The target is a bacterial cupin: MDATSTIFEDNDRVRVTEWRFEPGEETGWHRHELDYTVVPISTGTLTIVDRSGTETLNHMSDGIPYFRYAGAEHNVINRSDSELAFIEIEII

The starting antibody Fv, numbered sequentially along each chain: VH: QVQLVQSGAEVKKPGSSVKVSCKASGGTRDNNLIIWVRQAPGQGLEWMGRIIYTTGSANYAQKFQGRVTITADKSTTTAYMELSSLRSEDTAVYYCARAYTKHHFLAADDWGQGTLVTVSS VL: DIQMTQSPSTLSASVGDRVTITCRASQSIDGFLAWYQQKPGKAPKLLIYKTDTLDSGVPSRFSGSGSGTEFTLTISSLQPDDFATYYCQQGLRHLNTFGQGTKLEIK

Predicted starting complex, target first:
């Protein structure tokens, strides 16, 4: 079950996408080619699965942003019982 | 699966305008961009512009800036491309396509059937 | 605008052949490249996105590789259904320019 993406901006500087996860939904495997900032629009915990199958927890707090360098390759899964969402701002 | 249905073929005189419609139907999880691409007879694909469906923000290739207007009507799930000051070299099949994020890549994977616009005197 | 240059412009091949089509970007597009297939009278069809990821339902004989400015599409064993025109497209900059196309013809 795939998470829902909605694009709000795509220009020469940034790509802005909302990601929204119903319980059990996931992004699918992907590699981040661009540096990015995440702005949570809900509070909760996403499960991050890397290539080795190692799982880590990423806790999001509504409105508290964080930055990541390009290079991560993973799947992002909502294993909670609530809808989770964030805005992802990729730096081009 | 999204189905994109375009308006029918048109024959236009030089100097006039054409407006091609692109109606999206069917459910979609990632309904965000409509791009417009044309293809002259025997030629390659030429990107014309795109509209971000959710905000109505449009951008155009420099070649078409000033002659093309791309709009969208959310209430009817229809996008439009209008090309003005038509010349014979604007004879082409005009396609719309829906682009959405696939694994953090913006991909155009649903295409309309194409609309032939013929510009002749 | 980023220019995308494909080679060859035309390629003649037989069923069963291995074929390679190349695409060069005028500046780095990292891995933001897509490949499309188009048959006469039909809309383009997405084959590969993000350089090497096959779209759903695309046969495994298609593969993509490359990074930065140099990219390839490979068909490992050409089938009758594969005779078509192929286009690359950059997906990094919002003005998503296409290559000029490579026509793959039956020999």
């Amino acid at each position: 079950m795939d998470a829902t993406s909605t694009i709000f901006e795509d220009n020469d500087r940034v790509r802005v996408t909302e990601w929204r996860f119903e319980p059990g939904e996931e992004t699918g495997w992907h590699r981040h080619e661009l540096d990015y900032t995440v702005v949570p629009i809900s509070t909760g915990t996403l499960t991050i699965v890397d290539r080795s199958g190692t799982e880590t927890l990423n806790h999001m707090s509504d409105g508290i942003p964080y930055f990541r360098y390009a290079g991560a390759e993973h799947n992002v899964i909502n294993r909670s019982d609530s809808e989770l969402a964030f805005i992802e701002i990729e730096i081009i | 699966q999204v189905q994109l249905v375009q308006s029918g073929a048109e024959v236009k005189k030089p100097g006039s305008s054409v407006k091609v419609s692109c109606k999206a139907s069917g459910g979609t999880r990632d309904n965000n961009l409509i791009i417009w691409v044309r293809q002259a007879p025997g030629q390659g694909l030429e990107w014309m512009g795109r509209i971000i469906y959710t905000t109505g923000s449009a951008n155009y290739a420099q070649k078409f800036q000033g002659r093309v207007t791309i709009t969208a009507d959310k209430s009817t799930t229809t996008a439009y491309m209008e090309l003005s000051s038509l010349r014979s070299e604007d004879t082409a099949v005009y396609y719309c396509a829906r682009a959405y994020t696939k694994h953090h890549f913006l991909a155009a994977d649903d295409w309309g059937q194409g609309t032939l616009v013929t510009v002749s005197s | 605008d980023i220019q995308m240059t494909q080679s060859p412009s035309t390629l003649s091949a037989s069923v069963g052949d291995r074929v390679t089509i190349t695409c060069r970007a005028s500046q780095s597009i990292d891995g933001f490249l897509a490949w499309y297939q188009q048959k006469p009278g039909k809309a383009p069809k997405l084959l590969i996105y993000k350089t090497d990821t096959l779209d759903s339902g695309v046969p495994s004989r298609f593969s993509g590789s490359g990074s930065g400015t140099e990219f390839t599409l490979t068909i490992s064993s050409l089938q009758p259904d594969d005779f078509a025109t192929y286009y690359c497209q950059q997906g990094l900059r919002h003005l998503n320019t296409f290559g000029q196309g490579t026509k793959l013809e039956i020999k």

All structures and binding outcomes here are computed predictions, not lab measurements.

Given heavy-chain p.Arg29Ser, p.Asn32Gln and p.Leu33Phe, the first variant is expected to fall short of its parent, the starting Fv, in binding. Ser29 loses the arginine's hydrogen bonds to target Asp2 and Thr4 and its salt bridge to Glu25. Gln32 drops the bonds to the backbone of target Ser5 and Ile7. These losses probably outweigh Phe33's added contact with target Asp10.

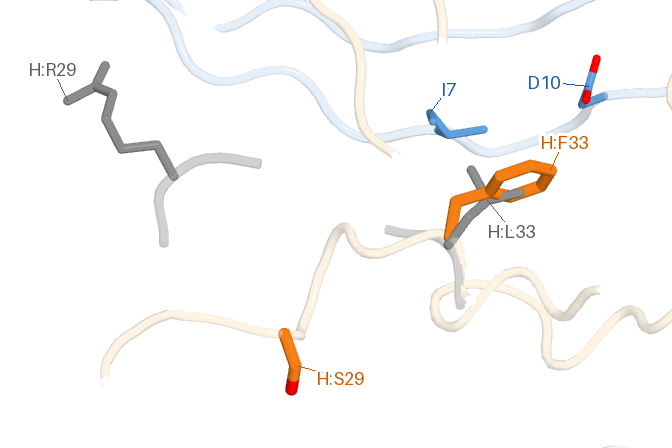
Heavy-chain p.Arg29Ser and p.Leu33Phe, with the old binder overlaid on the new pose: old side chains gray, new ones orange, target Ile7 and Asp10 blue. These views use one predicted model apiece and draw its polar contacts as dashes; the text goes by what most predictions agree on, which may be fewer bonds.

Heavy-chain p.Thr54Ala, p.Thr101Val and p.Leu106Ile with light-chain p.Leu95Arg make the Fv a stronger predicted binder. Val101 replaces a hydroxyl with a methyl and adds target Ser5 and Ile7 to its Trp19 contact, while Ile106 reaches target Arg15 as well as Ile7. Better nonpolar packing is a plausible cause. Ala54 gives up a hydrogen bond but stays against target Phe8, and Arg95 makes no lasting contact. This becomes the parent.

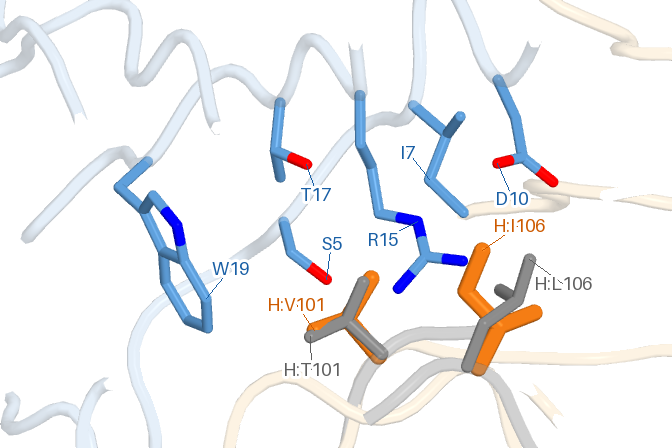
Heavy-chain p.Thr101Val and p.Leu106Ile with target Ser5, Ile7, Arg15 and Trp19.

Versus the parent, heavy-chain p.His103Glu with light-chain p.Asp30Ile and p.His94Ser is predicted to bind about equally well. Glu103 trades a hydrogen bond to the target Trp29 backbone for packing, Ile30 only grazes target Glu33 and Leu34, and Ser94 lets go of target Asp12. None is kept.

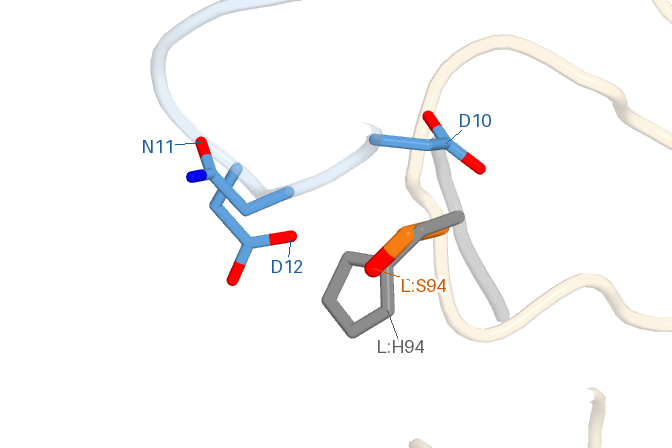
Light-chain p.His94Ser beside target Asp10, Asn11 and Asp12.

Light-chain p.Asp30Ile, p.Gly31Thr and p.Gly91Ser leave the modelled hold on the target tighter than the parent's. Where Gly31 hardly reaches target Glu33, Thr31 rests against it and hydrogen-bonds to it. Ile30 removes a negative charge beside that same glutamate, which may also help. Ser91 retains its backbone bond to target Arg15. All three carry forward.

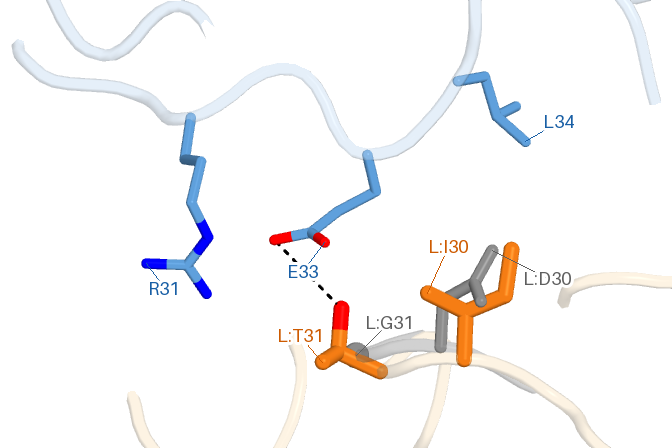
Light-chain p.Asp30Ile and p.Gly31Thr near target Arg31, Glu33 and Leu34.

With heavy-chain p.Asp30Glu, p.Leu33Ile and p.Ile52Val, the variant is expected to bind less well than the parent. Position 30 stays unengaged and Ile33 still meets target Ile7. The shorter Val52 keeps target Ile7 and Phe8 but no longer reaches Glu9, so thinner packing along this strand may be the cost.

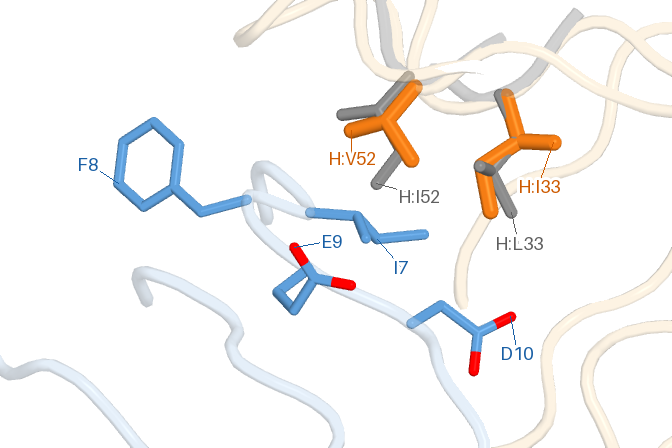
Heavy-chain p.Ile52Val and p.Leu33Ile along target Ile7 to Asp10.

Heavy-chain p.Asn31Thr, p.Thr55Ala and p.Ile106Leu yield a predicted binder about as good as the parent, which stays. Thr31 loses a faint touch on target Ser5 and Thr6, Ala55 only brushes target Phe8, and Leu106 loses target Arg15. These contacts seem dispensable here, or are offset as heavy-chain Ile52 picks up target Asp10.

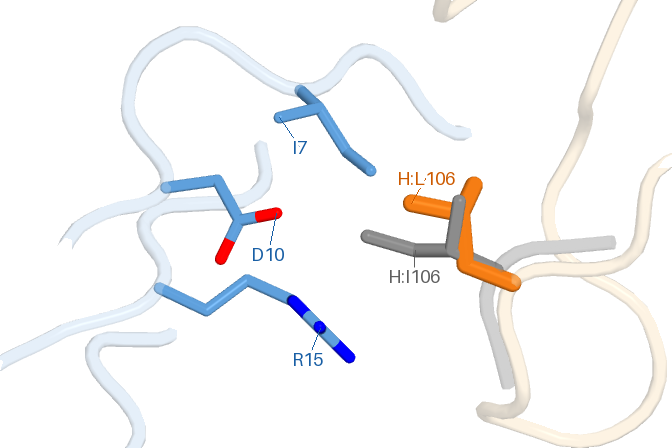
Heavy-chain p.Ile106Leu with target Ile7, Asp10 and Arg15.

Compared with the parent, a variant carrying heavy-chain p.Asn31Lys, p.Thr55Val and p.His103Arg is computed to bind much the same, and is not kept. Lys31 finds no partner, and Val55 covers target Phe8 as threonine does. Arg103 turns a glancing contact into a hydrogen bond to the target Trp29 backbone, without evident net benefit.

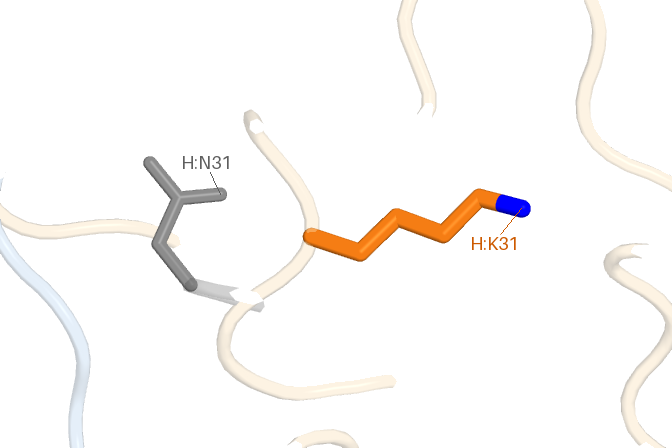
Heavy-chain p.Asn31Lys, old binder overlaid on the new pose, with no target residue near enough to draw.

Heavy-chain p.Asp30Asn and p.Asn32Gly with light-chain p.His94Ser tighten the predicted hold. In the parent, neither Asp30 nor Asn32 steadily engages the target. Now Asn30 hydrogen-bonds to target Ser5, heavy-chain Asn31 pairs backbone to backbone with target Ser5 and Ile7, and heavy-chain Arg29 bonds to the target Asp2 backbone. Glycine's flexibility may let the loop lie along the strand, though no variant isolates it. Ser94 this time bonds to target Asp12 through both backbone and side chain. This is the new parent.

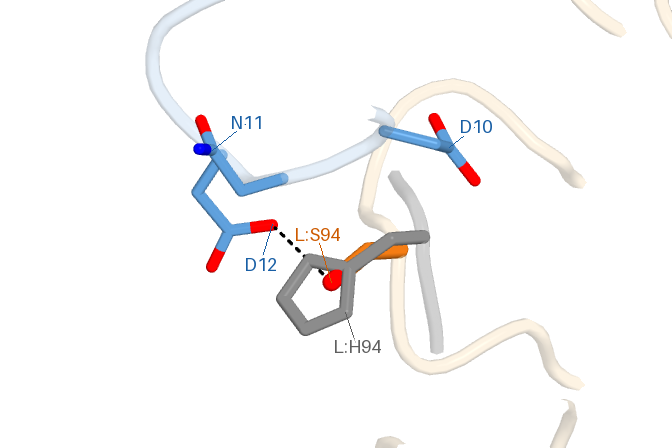
Light-chain p.His94Ser with target Asp10, Asn11 and Asp12.

Given heavy-chain p.Tyr53Phe, p.His103Ser and p.His104Asn plus light-chain p.Phe32Tyr, the variant is expected to roughly equal the parent, which stays. Position 53 remains out of contact, and Ser103 preserves the bond to target Trp29. Asn104 loses target Trp19 and Glu88 but hydrogen-bonds to His32, perhaps in compensation. Tyr32 keeps target Glu33 and Leu34 while losing Arg15.

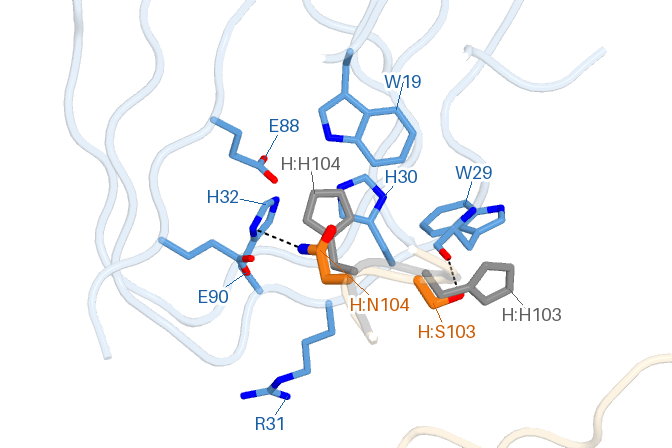
Heavy-chain p.His104Asn and p.His103Ser among target Trp19, Trp29, His30, His32 and Glu88.

Light-chain p.Phe32Leu, p.Ser91Ala and p.Arg93Gly leave the Fv a far weaker predicted binder. The Phe32 ring lies against target Arg15, Glu33 and Leu34, whereas leucine holds none of them. Light-chain positions 91 and 92 lose their backbone bonds to target Arg15, and Gly93 merely skims target Asp12. The loosened grip around Arg15 is a likely contributor.

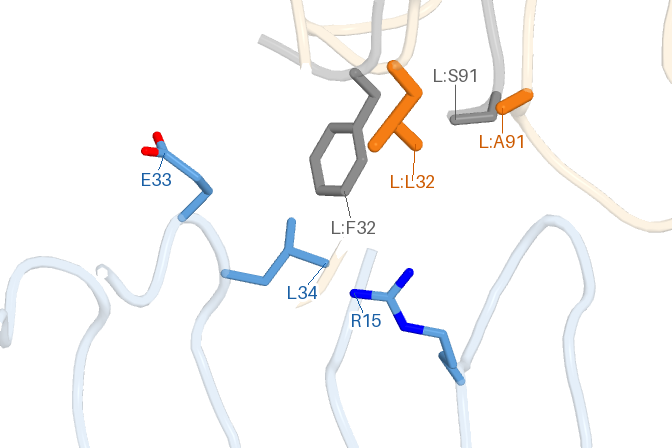
Light-chain p.Phe32Leu and p.Ser91Ala with target Arg15, Glu33 and Leu34.

Versus the parent, heavy-chain p.Gly56Asp and p.His104Gln with light-chain p.Phe32Tyr are predicted to bind worse. Gln104 keeps the bond to target Glu88 but loses Trp19, Tyr32 again misses target Arg15, and Asp56 finds no partner. Since Trp19 and Arg15 contacts are also lost in the tolerated Asn104 variant, the cause may lie elsewhere: heavy-chain Arg29 releases target Asp2 and Glu25.

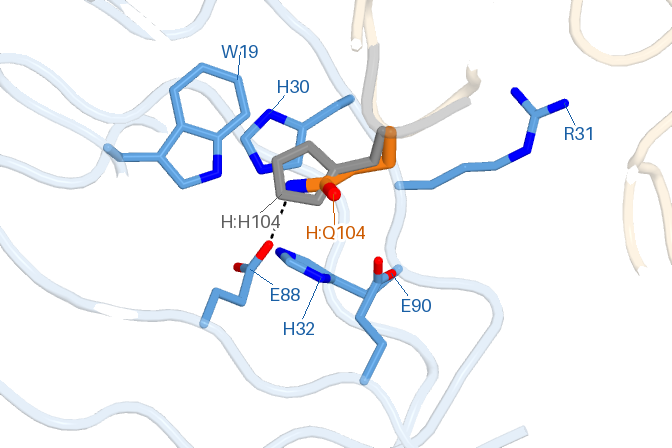
Heavy-chain p.His104Gln among target Trp19, His30, His32 and Glu88.

Heavy-chain p.Leu33Phe, p.Tyr100Met and p.Ile106Leu with light-chain p.Ser94Asp leave the modelled hold far looser. Asp94 loses contact with target Asp10 and the side-chain bond to Asp12, consistent with repulsion between carboxylates. Phe33 again reaches target Asp10, Met100 loses a slight touch on target Ile7, and Leu106 drops target Arg15. Heavy-chain Arg29 also loses its salt bridge, so the blame may be shared.

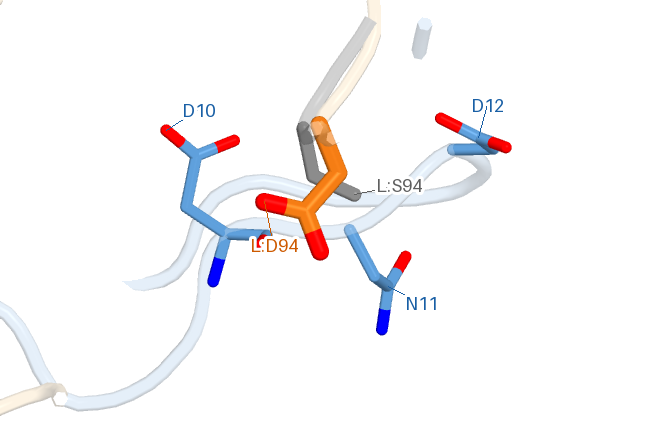
Light-chain p.Ser94Asp beside target Asp10, Asn11 and Asp12.

With heavy-chain p.Asn30Tyr and p.Arg50Tyr plus light-chain p.Phe32Leu and p.Ser94Gly, the variant is expected to trail the parent in binding. Tyr30 forfeits the bonds to target Ser5, and its neighbours Arg29 and Asn31 lose some of theirs, a plausible cause. Tyr50 preserves the bond to target Asp10, and Gly94 holds target Asn11 and Asp12 through its backbone. Leu32 here retains target Glu33 and Leu34, but not Arg15.

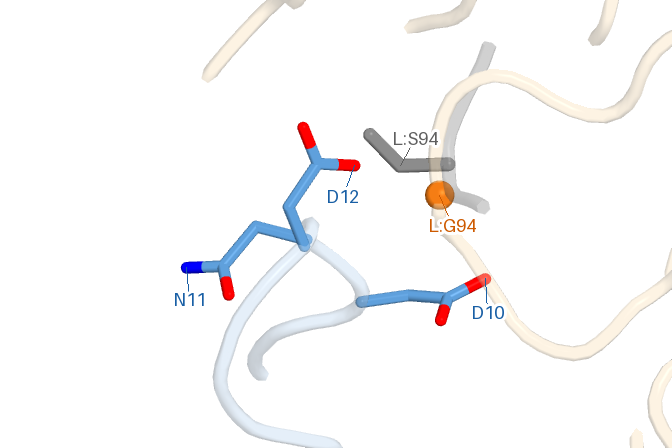
Light-chain p.Ser94Gly beside target Asp10, Asn11 and Asp12.

Heavy-chain p.Asn30Tyr, p.Thr55Phe, p.His103Val and p.His104Tyr give a much weaker predicted binder. Tyr30 again abandons target Ser5, heavy-chain Arg29 loses its salt bridge, and Val103 lacks the bond to target Trp29. Phe55 still meets target Phe8 and Tyr104 keeps the histidine's partners, so the contacts only partly explain the size of the drop.

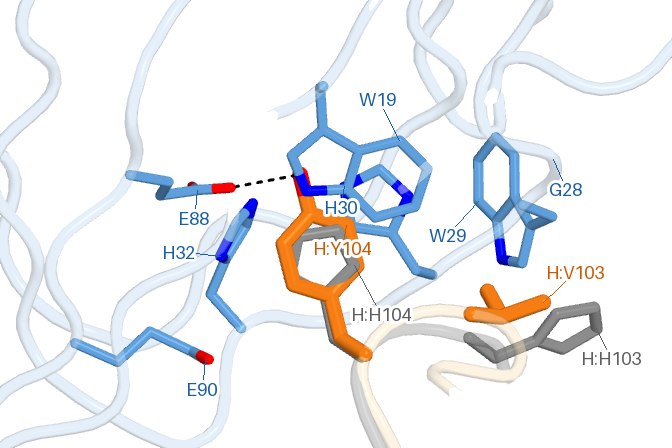
Heavy-chain p.His104Tyr and p.His103Val among target Trp19, Trp29, His30, His32 and Glu88.

Relative to the parent, heavy-chain p.Arg29Phe, p.His103Glu and p.His104Gln with light-chain p.Thr51Ala are computed to bind worse. Phe29 cannot reproduce arginine's polar links to target Asp2, Thr4 and Glu25, and heavy-chain Asn30 and Asn31 lose their bonds to target Ser5, which probably matters. Glu103 only brushes target Trp29 and His30, Gln104 again misses target Trp19, and position 51 stays out of contact.

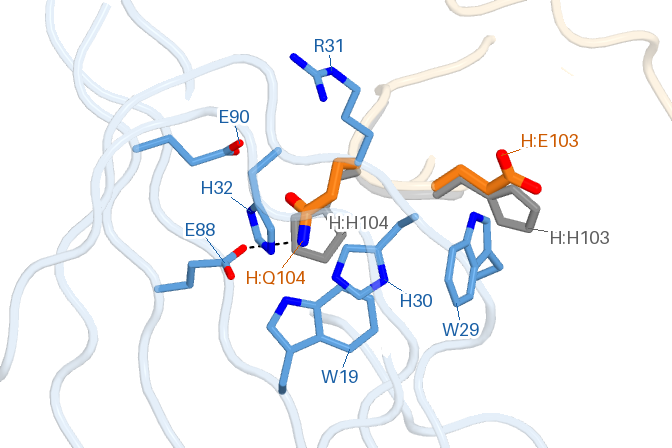
Heavy-chain p.His104Gln and p.His103Glu among target Trp19, Trp29, His30, His32 and Glu88.

The best design overall is the eighth variant, predicted to bind far better than the start: VH: QVQLVQSGAEVKKPGSSVKVSCKASGGTRNNGLIIWVRQAPGQGLEWMGRIIYATGSANYAQKFQGRVTITADKSTTTAYMELSSLRSEDTAVYYCARAYVKHHFIAADDWGQGTLVTVSS VL: DIQMTQSPSTLSASVGDRVTITCRASQSIITFLAWYQQKPGKAPKLLIYKTDTLDSGVPSRFSGSGSGTEFTLTISSLQPDDFATYYCQQSLRSRNTFGQGTKLEIK

It carries heavy-chain p.Asp30Asn, p.Asn32Gly, p.Thr54Ala, p.Thr101Val and p.Leu106Ile, and light-chain p.Asp30Ile, p.Gly31Thr, p.Gly91Ser, p.His94Ser and p.Leu95Arg. Its interface is modelled with confidence.

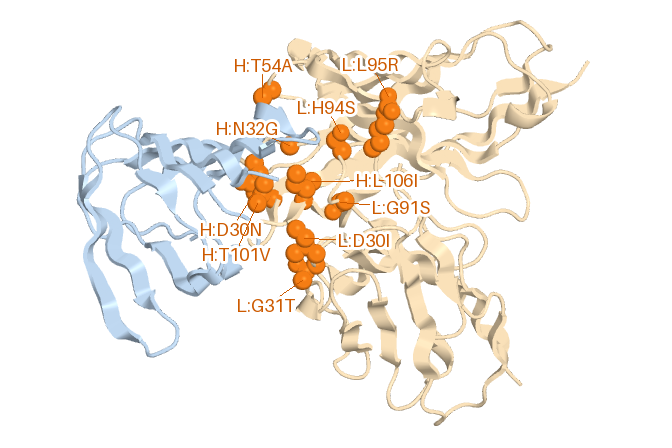
The final complex, target pale blue and binder pale orange, with side chains that differ from the start as orange spheres.

Against this cupin, the predictions favor a heavy-chain loop hydrogen-bonded along the target's N-terminal strand, with arginine at 29, asparagine at 30, backbone pairing at 31 and glycine at 32. They favor aliphatic side chains over target Ile7, Phe8 and Trp19, supplied by heavy-chain Leu33, Ile52, Val101 and Ile106. Histidine at heavy-chain 104 suits the site formed by target Trp19, His30, His32 and Glu88, although asparagine is tolerated, and neighbouring 103 accepts several polar residues.

On the light chain, they favor Thr31 against target Glu33, an aromatic ring at 32, backbone bonds from 91 and 92 to target Arg15, and a neutral hydrogen-bonding residue such as serine at 94.

Because the mutations come in groups, what to avoid is an inference: acidic side chains facing target Asp10, Asp12 or Glu33, aromatic ones at heavy-chain 29, 30 or 33, and smaller ones at heavy-chain 52 or light-chain 32.